Minibinder variants against an Emticicia DUF5074 protein

The target was a DUF5074 domain-containing protein from Emticicia.

Target sequence: MLDNFLSTRTFRNLSLISLTTLTLISCDKNESIPAQPYDEGVFVINSGNFFDNNGTLSLVSRNSKTASIDIFLKENNRSIAGGVTDYSEMDEKGIILIDNSTDGKDAIEIVDAHTFKSIASIKGEIDNPRKVVKAGNNKAYITCWDTFNPDYSYKQGFVAVLDLATNKITKKIPVDKGAESIVVIGTNAYVGNVGSQKTIKVIDTQKDEVSATIEVGANPSNFILDASNKIWMVAEKELRLFNPSTRLVETKLKAGSNDKKSPSSLSISSDKKTLYCTYNFYDSADGYKLKGEINAIDIATGTSKTFINRTFSSVGFDSKSGQIFTSLIPSYKQAGYIFRYQASGTLIDSVKTEIAPSGFYFK

Starting binder sequence: MKELEELLKKQLEPDNAAELVEIIEKDIKTSKSHNEALEKIYETLMNAQSDFGSLLYKHIGDLVTFVAKDILGEDDFDFEEFQKQ

Folding the sequences together gives this model.
Amino acid sequence: MLDNFLSTRTFRNLSLISLTTLTLISCDKNESIPAQPYDEGVFVINSGNFFDNNGTLSLVSRNSKTASIDIFLKENNRSIAGGVTDYSEMDEKGIILIDNSTDGKDAIEIVDAHTFKSIASIKGEIDNPRKVVKAGNNKAYITCWDTFNPDYSYKQGFVAVLDLATNKITKKIPVDKGAESIVVIGTNAYVGNVGSQKTIKVIDTQKDEVSATIEVGANPSNFILDASNKIWMVAEKELRLFNPSTRLVETKLKAGSNDKKSPSSLSISSDKKTLYCTYNFYDSADGYKLKGEINAIDIATGTSKTFINRTFSSVGFDSKSGQIFTSLIPSYKQAGYIFRYQASGTLIDSVKTEIAPSGFYFK
Amino acid sequence: MKELEELLKKQLEPDNAAELVEIIEKDIKTSKSHNEALEKIYETLMNAQSDFGSLLYKHIGDLVTFVAKDILGEDDFDFEEFQKQ
Repeated sequence: MLDNFLSTRTFRNLSLISLTTLTLISCDKNESIPAQPYDEGVFVINSGNFFDNNGTLSLVSRNSKTASIDIFLKENNRSIAGGVTDYSEMDEKGIILIDNSTDGKDAIEIVDAHTFKSIASIKGEIDNPRKVVKAGNNKAYITCWDTFNPDYSYKQGFVAVLDLATNKITKKIPVDKGAESIVVIGTNAYVGNVGSQKTIKVIDTQKDEVSATIEVGANPSNFILDASNKIWMVAEKELRLFNPSTRLVETKLKAGSNDKKSPSSLSISSDKKTLYCTYNFYDSADGYKLKGEINAIDIATGTSKTFINRTFSSVGFDSKSGQIFTSLIPSYKQAGYIFRYQASGTLIDSVKTEIAPSGFYFK
Repeated sequence: MKELEELLKKQLEPDNAAELVEIIEKDIKTSKSHNEALEKIYETLMNAQSDFGSLLYKHIGDLVTFVAKDILGEDDFDFEEFQKQ
């Protein structure tokens, strides 16, 4: 009764209303929905001081030299309770990974990506969370170190499975010690480590199970995709290109000529022709202070050049502005800075943020 | 100082442990007070945390306490109070 009555009458009325409605709706359909407070900009991950548990997120405007500081506190009237190790957005949600200095107090905050208002808090279910990625329909993966052994060595790391519909951890997938970098390509997740393991793990994202272990070199980390969905990584203190289709390392590049320095914080230009990395070392002769530069690597030739002759904690390429962002940590007791550069290497400006800016999410 | 090096070797490769001990000795030698020395040592360990991974920074409180009590003789040292200054 209901289906036949509604379908028949609706179809005929829609034909006549569609012509009139198209005319009126054409005027109204061109109106955009007003932007929400956090729809545009660059999120800065301020990891904070580990013992002060004072990690934050800042939002830097692309159109001005301003930052909104501690946006979680602003929108939720409470602080993030720990350091921030990662921030990423998926399915209209922002996922904040929180590393508290007390075992068992690590957390995940899930926020509305438009308003930054908290939707859920997950506490005491994971330890030492590192990176979060979307791993399928209503699913995210979070790499975790786990707690440490009593001698402070790594345990076997895991990937936590987050159900984005329920905001609950549903499974932990054992992987490598020091589980860290992760990317998802199709139905496969590729998981690296900082635990001195020489392999990556491949996870079948439909089964939530490790399907392969592949030798690529020690400490495979800092994953970034090229134009063909091959994975650039740091491994063995150099740049390596992994091909998921062949499951082989195809290319090995030096990020520079100084054997004391190591590439880390890896990003890629919009045209996928240039890698950018920090190229740093901890100077034992100067209190282990971080020293180095930003290097640019031409992928086609494999040559590296000093791009920015300053020491930074991270580098990111912002595809929307075409600018290169860097972060500076003067100490763990004072606000840090981000710097914006033209792709030519010309400094544009700097913006004060909060304690220990260590990474970016480009929205 | 030998005891500090052996403690660090539980977490660090021998060459890294020895190098860190040299810097800690310099931090003590160049300071006008035990509190100034401990502030320098804390910063040295905080700076070194990324070079040695997360192991060192999650252990920093125990290391500073060891130096304060066992090397400098500050028997009443409290790391949580030290961090508040």

All structures and outcomes below were predicted rather than measured, and real binding may differ.

The first variant changed N to E at position 47, in binder helix 3, and ranked better than the start. N47 had only grazed target Y282 and G287 through K289. E47 lay against target L290 and hydrogen-bonded through its backbone to target Y282, suggesting that a longer side chain seated the helix better. This became the running best.

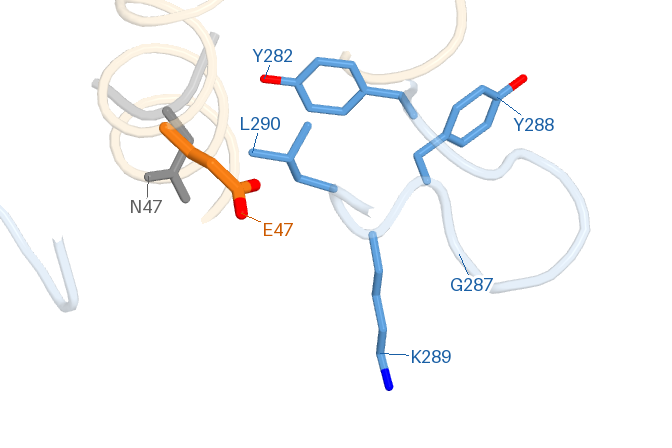
N to E at position 47, with the old side chain gray, the new one orange, and target residues, including Y282 and L290, blue. Only one of the repeated predictions is pictured each time, with dashes for its possible hydrogen bonds; the description keeps to bonds found in a majority of the models.

D to V at position 51, also in helix 3, was favored by the calculation and carried forward. The aspartate had contacted target L290, while valine also reached target F281 and Y282. A nonpolar side chain probably suited this hydrophobic patch better than a carboxylate, which is costly to shield from water.

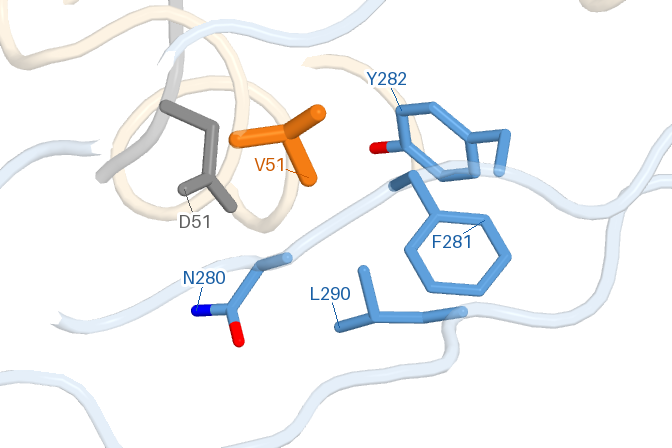
D to V at position 51, beside target F281, Y282 and L290.

Replacing Q to F at position 49, in helix 3, was predicted to be strongly deleterious. Glutamine had rested against target Y332, whereas phenylalanine lost that contact and merely brushed target R130. The rigid ring may not have fitted the space used by the flexible, polar glutamine. Q49 stayed.

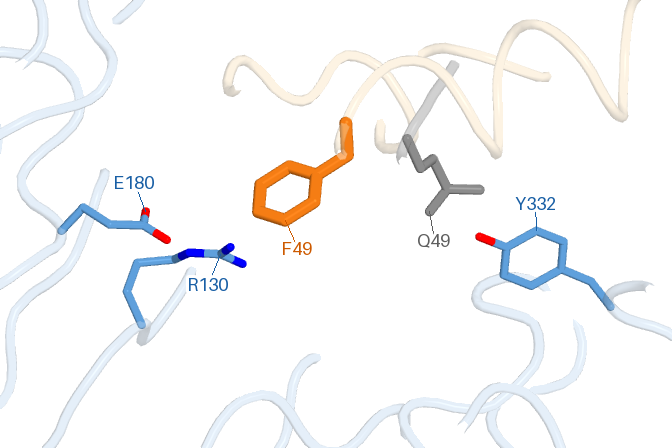
Q to F at position 49, with target R130, E180 and Y332.

The next variant combined I to W at position 23, in helix 2, with E to M at position 47, and ranked far below the running best. Tryptophan touched the same target residues as isoleucine, Y282 and Y288. Methionine exchanged light contacts with target Y282 and L290 for packing against target Y332. Binder K10 and Q11 also lost contacts along target Y152 to Y154, suggesting a shifted pose. Neither replacement could be blamed alone, and both were dropped.

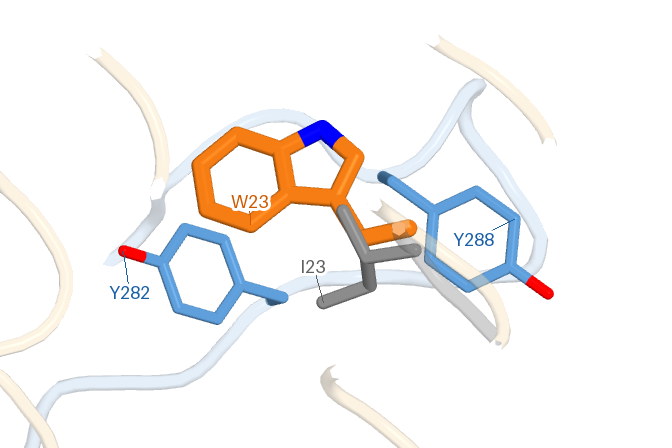
I to W at position 23, against target Y282 and Y288.

L to G at position 56, in the loop before helix 4, outperformed the running best in silico and was kept. Leucine had made no consistent target contact, and glycine only skimmed target W145 and F148. Elsewhere, binder E13 traded a salt bridge with target K237 for a hydrogen bond to target S196, and binder Y42 gained a hydrogen bond to target N49. Glycine's small size and backbone freedom may have let the binder settle differently.

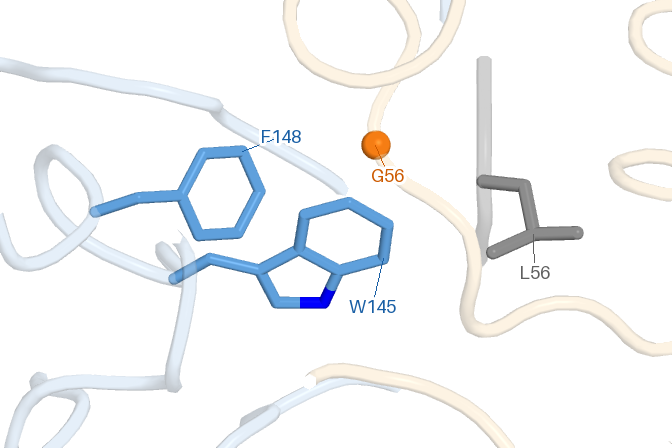
L to G at position 56, near target W145 and F148.

Y to S at position 42, in helix 3, was predicted to be neutral. Serine preserved contact with target F51 but lost the hydrogen bond to target N49. Binder M46 gained packing against both, possibly compensating for the missing ring. The running best retained Y42.

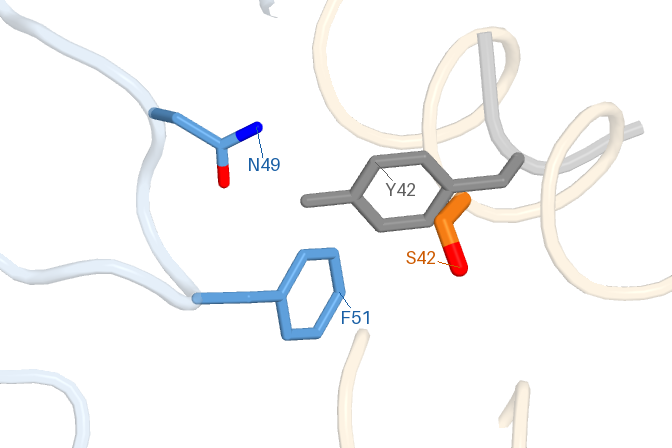
Y to S at position 42, beside target N49 and F51.

Together, E to I at position 43, in helix 3, and L to A at position 55, in the following loop, were strongly disfavored by the calculation. E43 had touched target S331 and hydrogen-bonded to the backbone of target Y332. Isoleucine, whose side chain cannot form such a bond, found no stable partner. Alanine nestled against target W145 and V194, whereas leucine had grazed target Y154, but binder S54 lost its backbone hydrogen bond to that tyrosine. Either replacement could have caused the decline, and neither was kept.

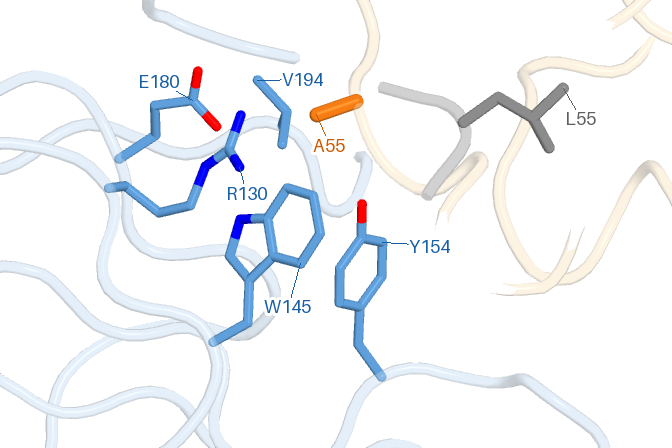
L to A at position 55, with the old binder laid onto the new pose near target W145, Y154 and V194.

A variant pairing M to A at position 46 with E to Q at position 47, both in helix 3, ranked worse and was set aside. Alanine still touched target Y332 but lacked methionine's backbone hydrogen bond to it. Glutamine stayed against target L290 while losing glutamate's hydrogen bond and packing with target Y282. Reduced contact with either tyrosine could have explained the result.

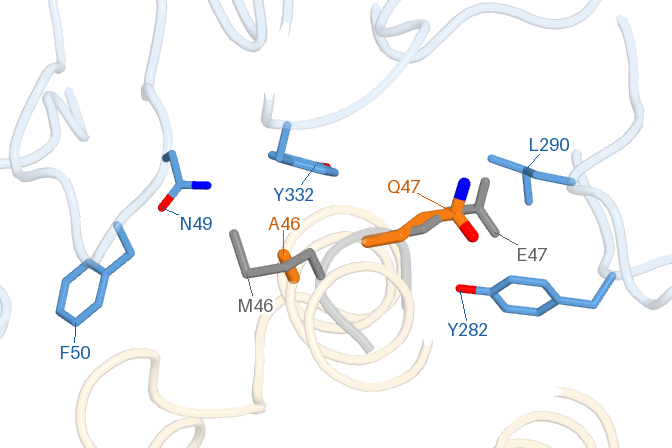
M to A at position 46 and E to Q at position 47, with target Y282, L290 and Y332.

Y to E at position 42 left the ranking essentially unchanged and was not adopted. Glutamate lost the hydrogen bond to target N49 and scarcely reached target F51, while binder M46 again picked up contact with target N49. Like serine, it suggested that the ring here was dispensable.

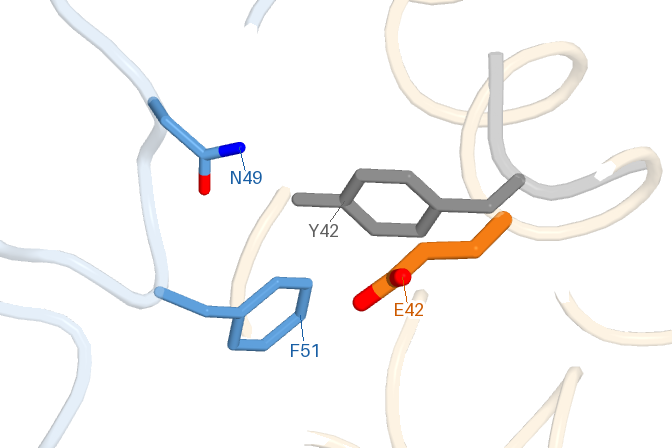
Y to E at position 42, beside target N49 and F51.

The calculation was indifferent to K to Y at position 26, in helix 2. Lysine had contacted target G287, and tyrosine extended that contact to target Y288. The added aromatic packing brought no evident advantage, so K26 remained.

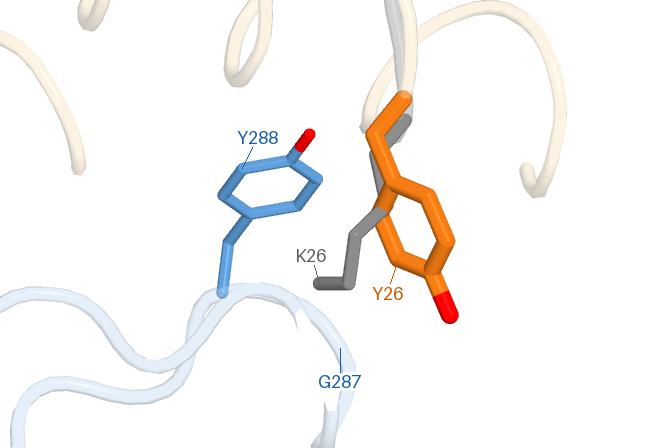
K to Y at position 26, near target G287 and Y288.

F to H at position 52, in helix 3, ranked about level with the running best, which stood. Phenylalanine had leaned on target Y282, while the smaller, more polar histidine hardly met it. A new hydrogen bond from the backbone of binder A48 to that tyrosine may have offset the loss.

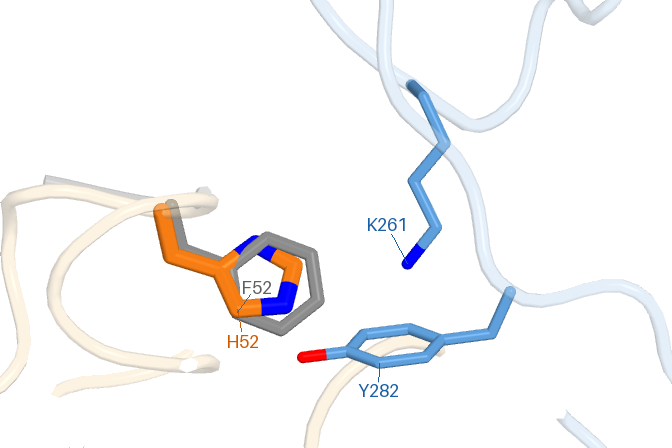
F to H at position 52, with target K261 and Y282.

E to P at position 19, in helix 2, was predicted to be neutral and was not carried forward. Proline kept contact with target Y288 but gave up glutamate's salt bridge to target K261 and its packing against target Y282, which binder L20 now touched. Proline often disrupts helices, but may have been tolerated this near the start of one.

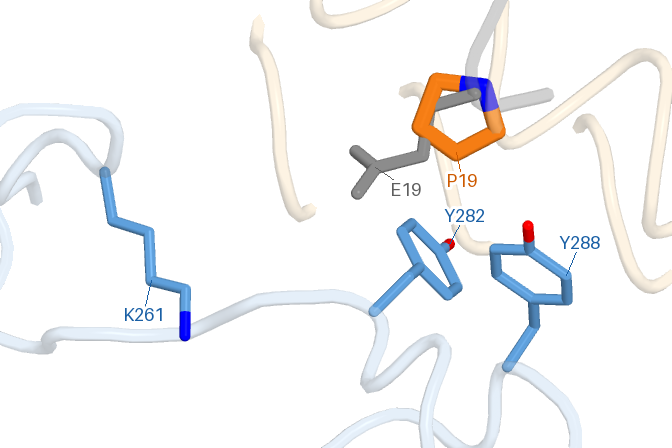
E to P at position 19, with target K261, Y282 and Y288.

With F to E at position 52, the design ranked about the same. Glutamate left target Y282 and made only glancing contact with target K261, while binder L20 gained packing against the tyrosine. As with histidine, the phenyl ring appeared unnecessary, although F52 stayed in the running best.

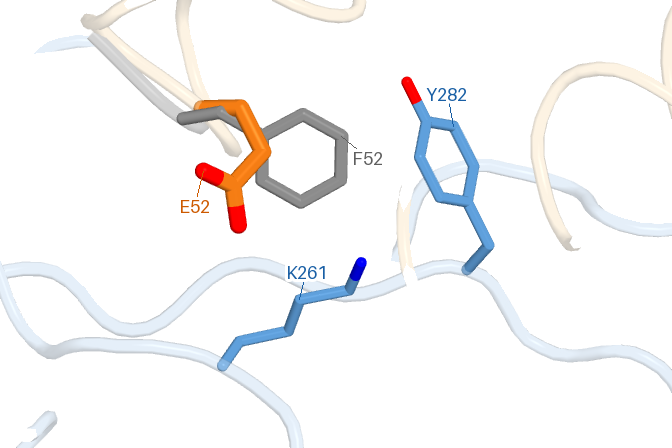
F to E at position 52, with target K261 and Y282.

K to L at position 58, in helix 4, underperformed in silico and was dropped. Lysine had formed a salt bridge with target D103, whereas leucine lay against target F50 and S101. Nonpolar packing apparently did not make up for the lost charge pair on this acidic loop.

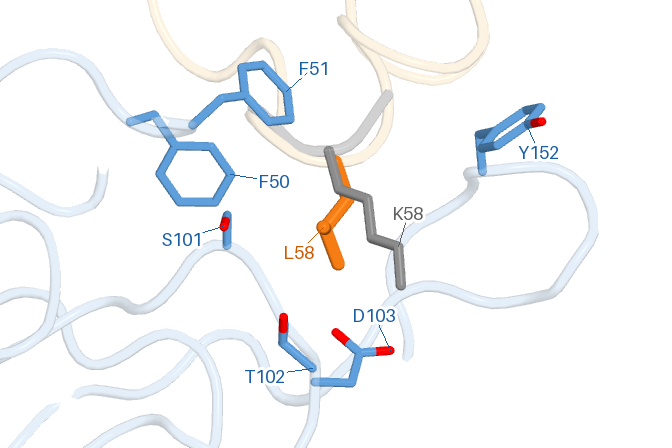
K to L at position 58, near target F50, S101 and D103.

S to G at position 54, in the loop, combined with Y to S at position 57, in helix 4, ranked higher, and both were kept. Glycine preserved the backbone hydrogen bond to target Y154 but lost contact with target V194. S57 touched target F50, as the tyrosine had. Elsewhere, binder Y42 gained packing against target N49, and binder A48 a backbone hydrogen bond to target Y282. The local contacts did not explain the gain, and neither replacement could be credited alone.

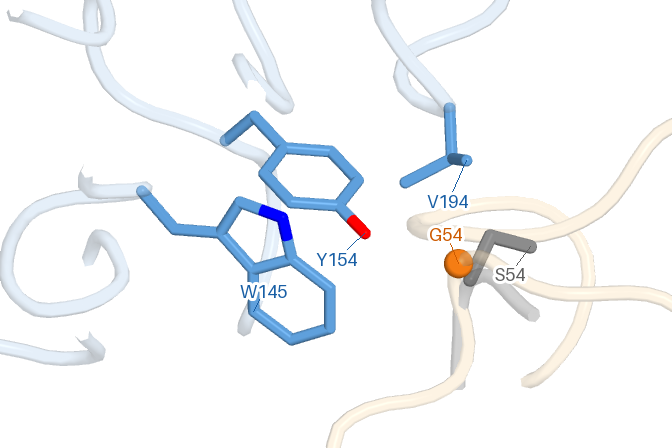
S to G at position 54, with target W145, Y154 and V194.

That variant was the overall best and ranked far above the start, with a confidently predicted interface. It carried E47, V51, G54, G56 and S57.

Final binder sequence: MKELEELLKKQLEPDNAAELVEIIEKDIKTSKSHNEALEKIYETLMEAQSVFGGLGSKHIGDLVTFVAKDILGEDDFDFEEFQKQ

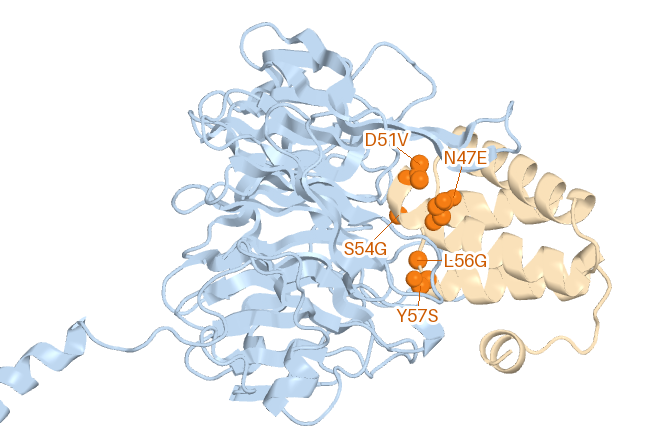
The final complex, with the target pale blue, the binder pale orange, and side chains differing from the start as orange spheres.

Overall, the predictions favored a binder that covered target Y282 and L290 from helix 3, with glutamate at position 47 and a compact nonpolar side chain at 51. They favored a positive residue at binder position 58 to pair with target D103, and glutamine over phenylalanine at 49. Binder E43 and M46 supplied hydrogen bonds and packing at target Y332, and binder I23 covered target Y282 and Y288, though these three were only replaced in paired changes. Small residues were preferred in and beside the binder loop: glycine at 56, and glycine at 54 jointly with serine at 57.

Binder positions 19, 26, 42 and 52 contacted the target but tolerated the replacements tried. The changes to avoid, by these predictions, were a bulky ring at 49, a nonpolar residue in place of K58, and the combinations W23 with M47, I43 with A55, and A46 with Q47.